# Changes to a nanobody against a type VI secretion protein

The target was a type VI secretion protein with this sequence: MGSPVSLKGHMHVCPKVDPGPRPHIGGPVISTQQSFVTVDGIPIATVGDTCICTGVPTNDGIASGSTIANINGKSIARQGDPCDHGGKLTQGVPWLTFE

Starting nanobody (both chains numbered sequentially): QVQLVESGGGLVQPGGSLRLSCAASGFTISSYSMAWFRQAPGKEREGVSWLNGSDGSTTYVDSVKDRFTISRHNANNTVYLQMNMLKPEDTAIYYCAASQIFAPYAPEKIYQYWGQGTQVTVSS

All structures and binding outcomes described here were computed predictions, and none was measured experimentally.

## Phe102Tyr

The first mutant added a hydroxyl to Phe102 in the nanobody's CDR3 loop, a residue whose backbone was hydrogen-bonded to the backbone of target Asn70. It ranked worse than the starting design, which remained the reference. The mutant could not be placed reliably on the target, so the cause was unclear, though a longer, more polar ring may have fitted poorly.

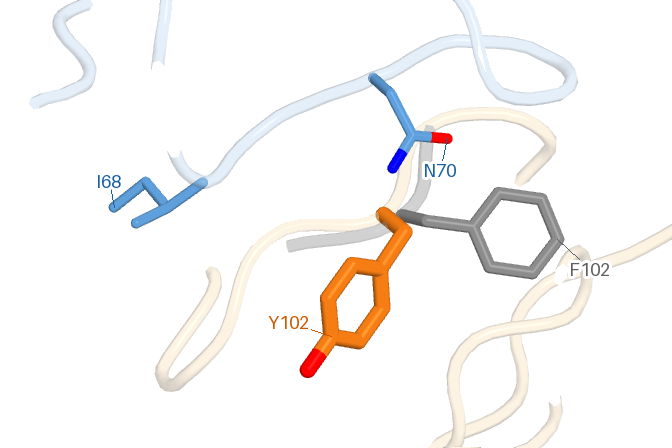
Phe102Tyr beside target Ile68 and Asn70, with the old side chain in gray, the new one in orange and target residues in blue. Each close-up shows one of several predicted models, with close polar atoms joined by dashes; the discussion ignores those that don't recur across predictions.

## Gln100Tyr

Gln100 of CDR3, which rested against target Val37, was changed to tyrosine. Predicted binding was greatly reduced, and glutamine stayed. No dependable binding mode emerged. A rigid aromatic ring may have needed more room than the slender, flexible glutamine.

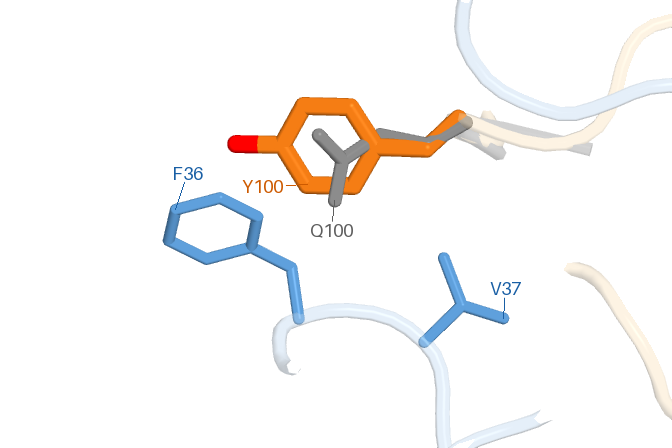
Gln100Tyr with target Phe36 and Val37.

## Lys109Met

Methionine replaced Lys109, a CDR3 residue that lay against target Trp95. The change was predicted to be neutral and was not carried forward. Met109 touched target Leu96 as well as Trp95, and binder Phe102 gained packing against target Asn70. Methionine probably stood in for the hydrocarbon part of lysine, but the added contacts brought no evident benefit.

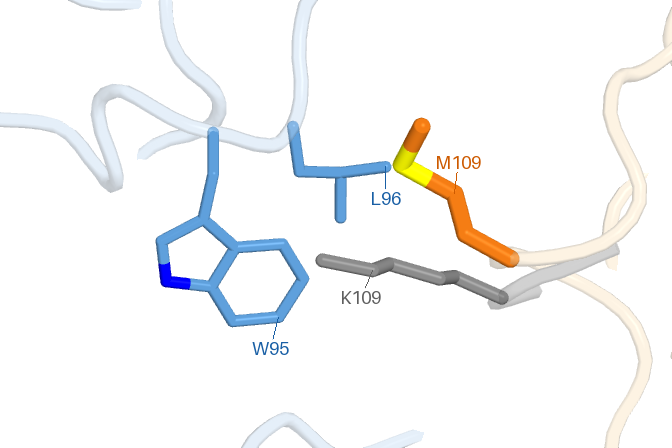
Lys109Met next to target Trp95 and Leu96.

## Ile101Tyr

Ile101 of CDR3 sat in a hydrophobic cluster formed by target Val37, Ile71, Ile76 and Phe98, and this mutant put tyrosine there. It underperformed the reference by a wide margin in silico. The prediction did not settle on a trustworthy complex. The cluster likely had too little space for the ring and no good partner for its hydroxyl.

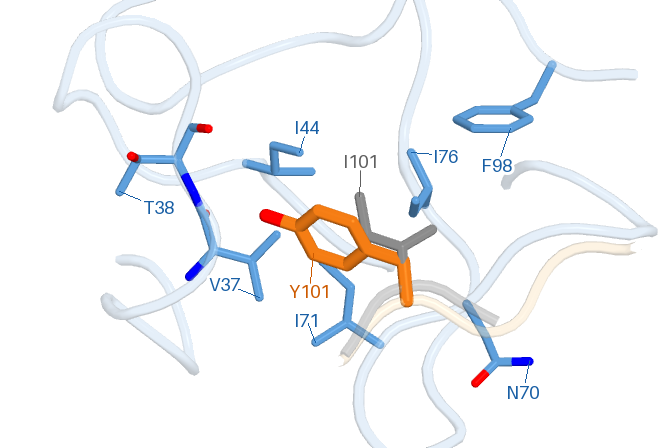
Ile101Tyr laid onto the reference's pose, among target Val37, Thr38, Ile44, Asn70, Ile71, Ile76 and Phe98.

## Ile101Ser

Serine, small and polar, took the place of the same isoleucine among target Val37, Ile71, Ile76 and Phe98. Predicted affinity decreased sharply. The nanobody's position became uncertain, plausibly because serine left the hydrophobic site mostly empty and offered a hydroxyl to nonpolar neighbors.

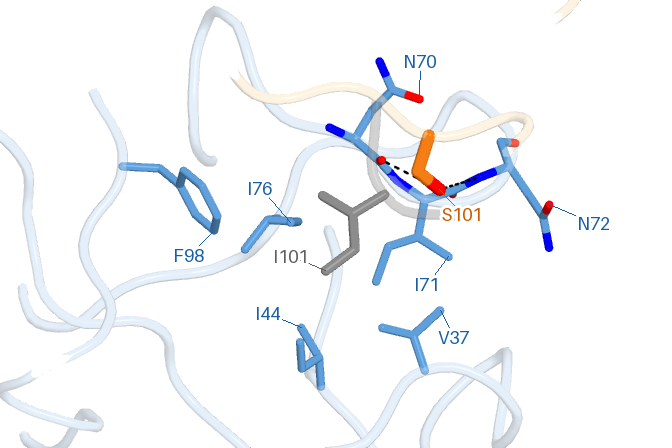
Ile101Ser with target Val37, Ile44, Asn70, Ile71, Asn72, Ile76 and Phe98.

## Ile101Asn

Binder Ile101 was next changed to asparagine, which presented an amide of roughly similar size to the same hydrophobic cluster. This mutant ranked far worse, so isoleucine stayed. Again there was no reliable complex. Burying an amide without hydrogen-bond partners is costly, which suggested that the site needed nonpolar character as well as a suitable volume.

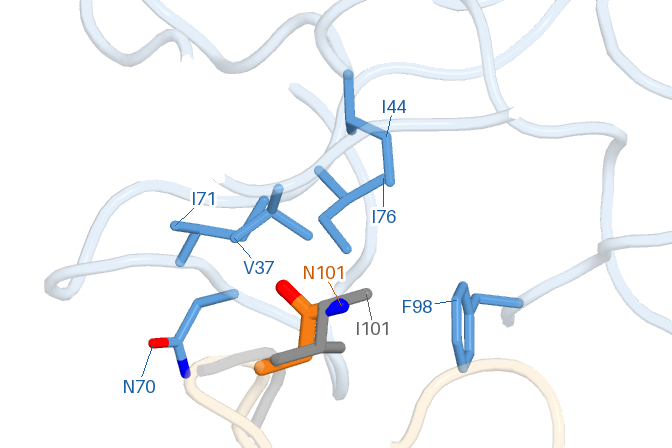
Ile101Asn superimposed on the reference's pose, with target Val37, Ile44, Asn70, Ile71, Ile76 and Phe98.

## Gln100Ile

This mutant exchanged binder Gln100, the neighbor of target Val37, for isoleucine. The change was predicted to be strongly deleterious and was dropped. It gave no well-defined bound arrangement. Since tyrosine had fared similarly, the position may have depended on glutamine's flexibility or its amide, even beside a hydrophobic target residue.

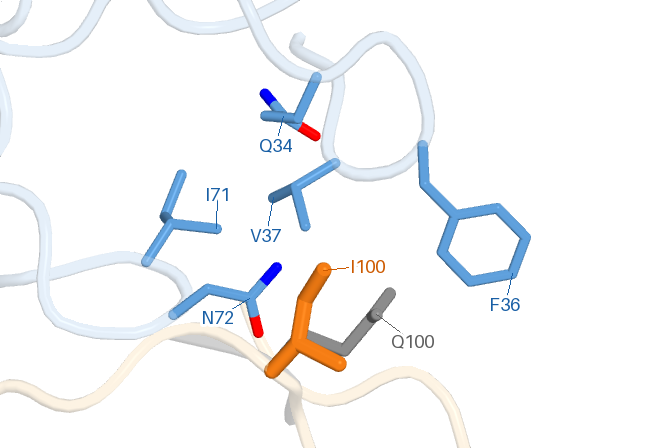
Gln100Ile near target Gln34, Phe36, Val37, Ile71 and Asn72.

## Ile110Val

Ile110 of CDR3, in contact with target Leu96, was shortened by one carbon to valine. Predicted binding was improved, and the mutant became the reference. Val110 lay against target Phe98 instead of Leu96. The smaller side chain, still branched and nonpolar, may have let the loop settle more comfortably on this hydrophobic surface.

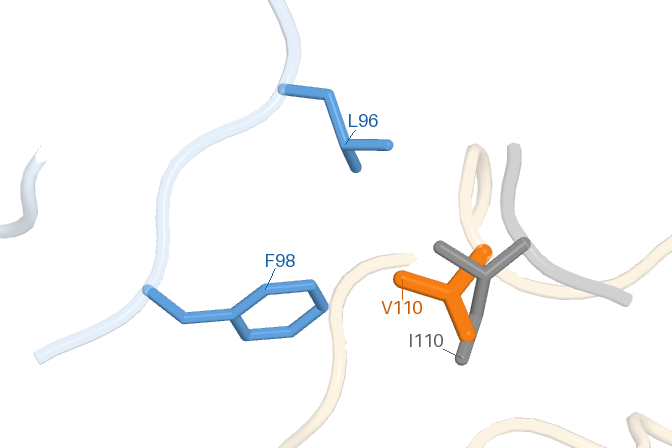
Ile110Val with target Leu96 and Phe98.

## Pro104Lys

With Val110 in place, lysine was substituted for Pro104, the CDR3 residue that leaned on target Ile68. The mutant ranked far below the reference. Lys104 made no lasting contact with the target. Losing the proline ring probably removed both a compact partner for Ile68 and a restraint on the shape of the loop.

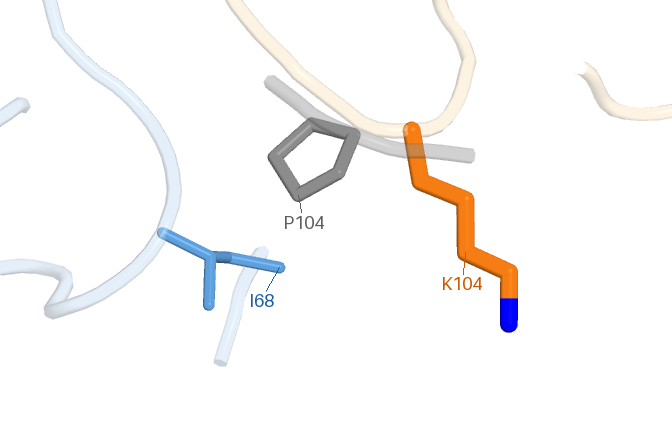
Pro104Lys beside target Ile68.

## Phe102Leu

Binder Phe102, paired through its backbone with target Asn70, was changed to leucine. Predicted affinity increased greatly, and Leu102 joined Val110 in the reference. Leucine preserved the backbone hydrogen bond and also packed against Asn70, while binder Gln112 and Tyr113 came into contact with target Phe36. A smaller, nonaromatic side chain may have allowed the whole loop to seat better, consistent with the poorer showing of tyrosine here.

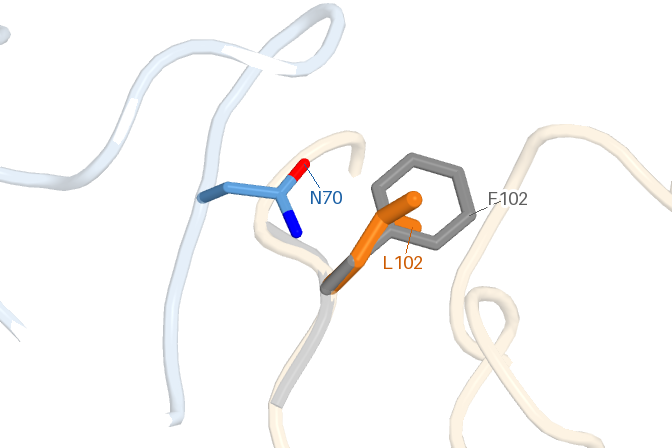
Phe102Leu next to target Asn70.

## Ile101Leu

Leucine replaced its isomer at binder position 101, where isoleucine had been nestled among target Val37, Ile71, Ile76 and Phe98. The mutant outperformed the reference in silico and succeeded it, carrying Leu101, Leu102 and Val110. Leu101 touched the same target residues, and binder Tyr113 lost its contact with target Phe36. The contacts alone did not explain the gain. Moving the branch point may have refined the fit while preserving the aliphatic bulk that tyrosine, serine and asparagine lacked.

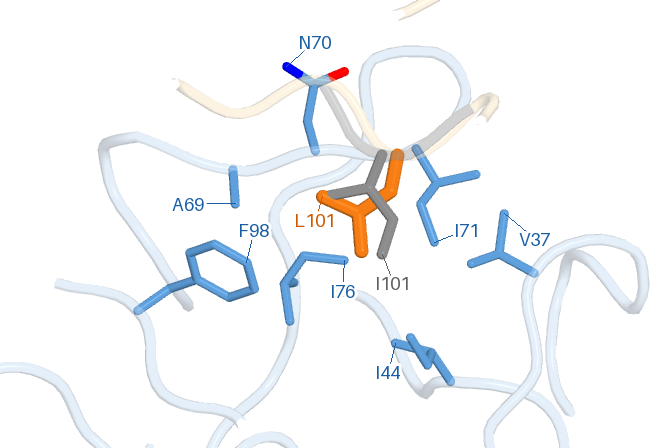
Ile101Leu among target Val37, Ile44, Ala69, Asn70, Ile71, Ile76 and Phe98.

## Ala103Pro

Ala103 of CDR3, tucked against target Ala69 and Phe98, was changed to proline. Predicted binding was much reduced, and alanine was retained. Pro103 reached the same target residues, but binder Leu101 no longer touched target Val37. Proline's restricted backbone may have distorted the loop enough to disturb Leu101 in its hydrophobic site.

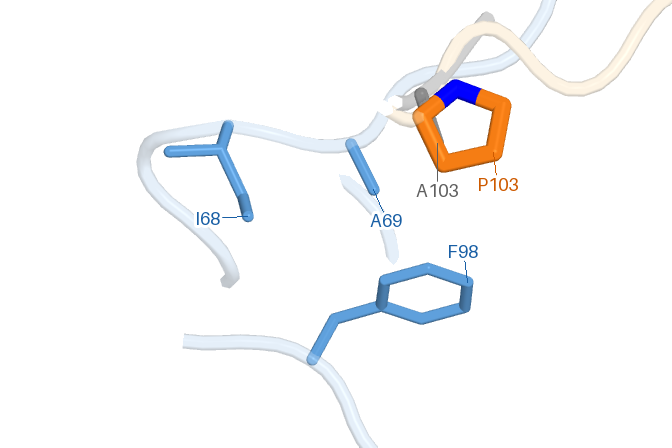
Ala103Pro with target Ile68, Ala69 and Phe98.

## Ala103Trp

The same alanine, whose methyl group faced target Ala69 and Phe98, was enlarged to tryptophan. This was predicted to be highly deleterious. Trp103 kept those contacts and extended to target Ile68 and Glu99. However, binder Leu101 came away from target Val37 and Ile76, and binder Pro107 from target Trp95. The indole probably acted as a wedge, gaining local contacts at the expense of packing on either side.

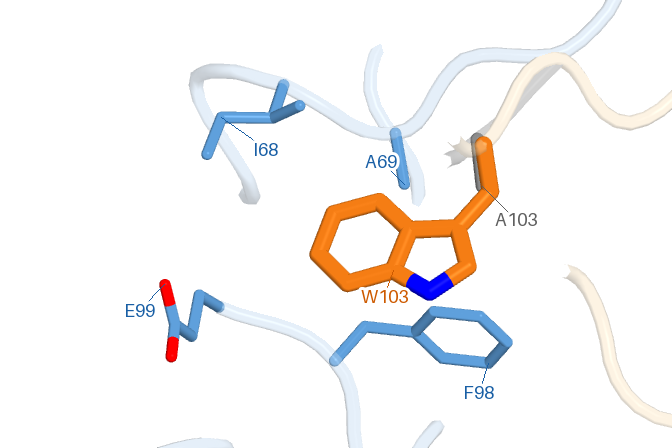
Ala103Trp with target Ile68, Ala69, Phe98 and Glu99.

## Pro107Arg

In the reference, Pro107 of CDR3 lay against target Trp95 and Leu96, and this mutant put arginine in its place. It ranked worse and was set aside. Arg107 maintained that packing and added a hydrogen bond to the backbone of Trp95, so the contacts did not account for the result. A looser loop, or the cost of holding a charged group near nonpolar residues, may have outweighed the new bond.

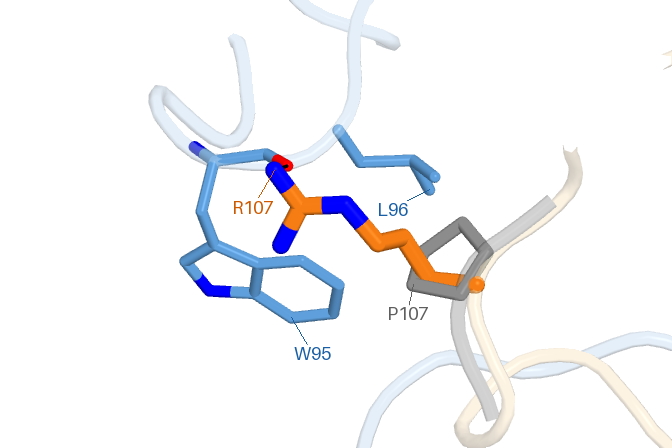
Pro107Arg beside target Trp95 and Leu96.

## Leu102Pro

Proline was introduced at binder Leu102, which shared a backbone hydrogen bond with target Asn70. A large decrease in predicted affinity followed, and leucine stayed. No credible placement on the target was found. Proline has no backbone NH and fits poorly into paired strands, so it likely disrupted the pairing with Asn70.

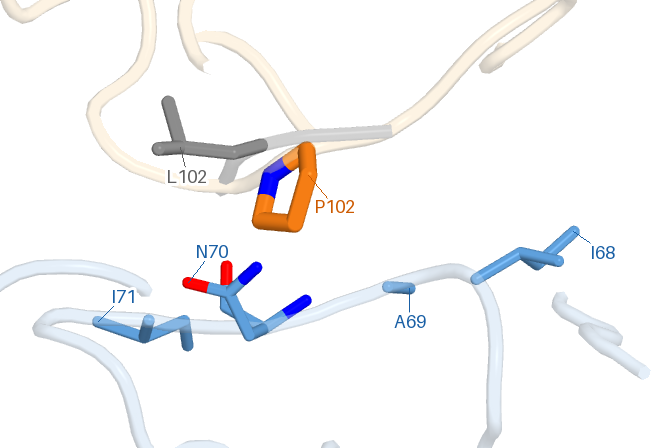
Leu102Pro laid onto the reference's pose, with target Ile68, Ala69, Asn70 and Ile71.

## Lys109Ala

Binder Lys109, which by this stage formed a salt bridge with target Asp40 besides touching Trp95, was trimmed to alanine. Predicted binding was essentially unchanged, and the reference kept its lysine. Ala109 still contacted Trp95, but the salt bridge was gone. The charge pair apparently contributed little, as is common when water competes for both partners, and this agreed with the neutral result for methionine.

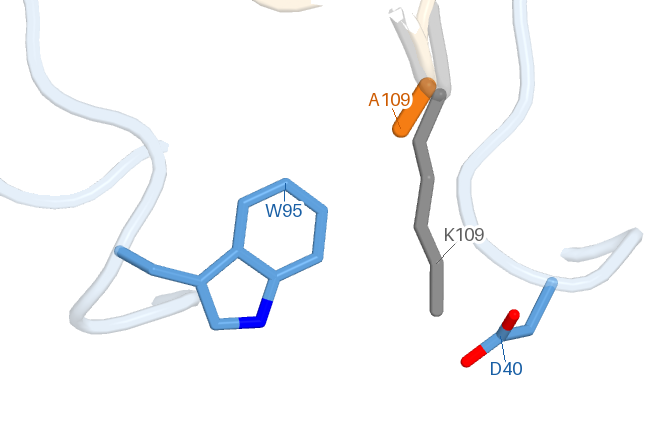
Lys109Ala with target Asp40 and Trp95.

## Pro104Leu

Binder Pro104, the partner of target Ile68, was changed to leucine, which kept the position nonpolar. The mutant heavily underperformed the reference in silico. Like lysine before it, Leu104 had no persistent contact with the target. Hydrophobicity thus seemed insufficient, and proline's compact ring or its hold on the backbone was the likelier requirement.

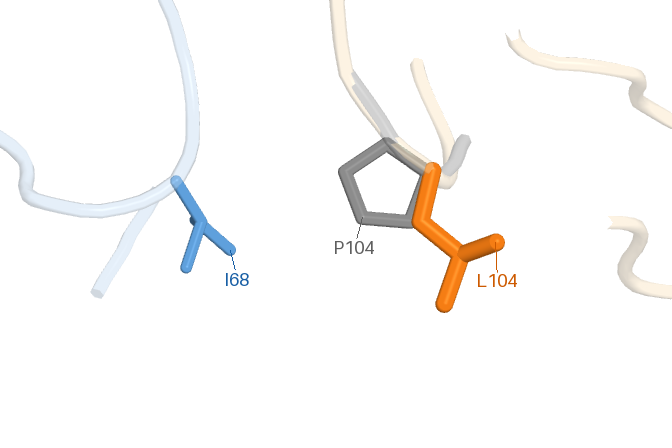
Pro104Leu next to target Ile68.

## Ile101Leu, Phe102Leu and Ile110Val together

The best design overall carried Ile101Leu, Phe102Leu and Ile110Val: QVQLVESGGGLVQPGGSLRLSCAASGFTISSYSMAWFRQAPGKEREGVSWLNGSDGSTTYVDSVKDRFTISRHNANNTVYLQMNMLKPEDTAIYYCAASQLLAPYAPEKVYQYWGQGTQVTVSS

It ranked far better than the starting nanobody, and its interface was predicted with confidence. CDR3 supplied nearly all of the contacts, joined by a hydrogen bond from Ser54 in CDR2 to target Asn70. In this model, binder Gln100 lay against target Phe36, and binder Gln112 packed against Phe36 and Val37 while hydrogen-bonding to the Phe36 backbone. Binder Val110 touched target Leu96, so its earlier shift toward Phe98 had not persisted.

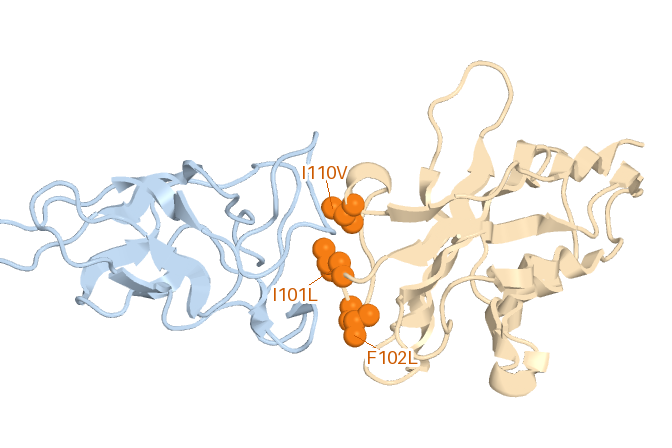
The whole final complex, with the target in pale blue, the nanobody in pale orange and the side chains changed by Ile101Leu, Phe102Leu and Ile110Val as orange spheres.

## What the predictions favored against this target

The predictions favored a CDR3 that laid compact, nonpolar side chains on the target's hydrophobic surface. Binder position 101 needed a medium-sized aliphatic residue for target Val37, Ile71, Ile76 and Phe98, with leucine ahead of isoleucine. Position 102 called for a backbone able to pair with target Asn70, and leucine did best among the residues tried. Alanine was preferred at 103 against target Ala69 and Phe98, proline at 104 against Ile68, and proline at 107 against Trp95 and Leu96. Valine was favored over isoleucine at 110, and glutamine was best left at 100. Position 109 was permissive, accepting methionine or alanine in place of lysine.

The changes to avoid, according to the predictions, were polar residues or tyrosine at 101, aromatic rings or proline at 102, proline or tryptophan at 103, tyrosine or isoleucine at 100, and loss of the prolines at 104 and 107. Extra contacts at a changed residue were no guarantee of better predicted binding. Every predicted gain came from exchanging one hydrophobic side chain for another of equal or smaller size.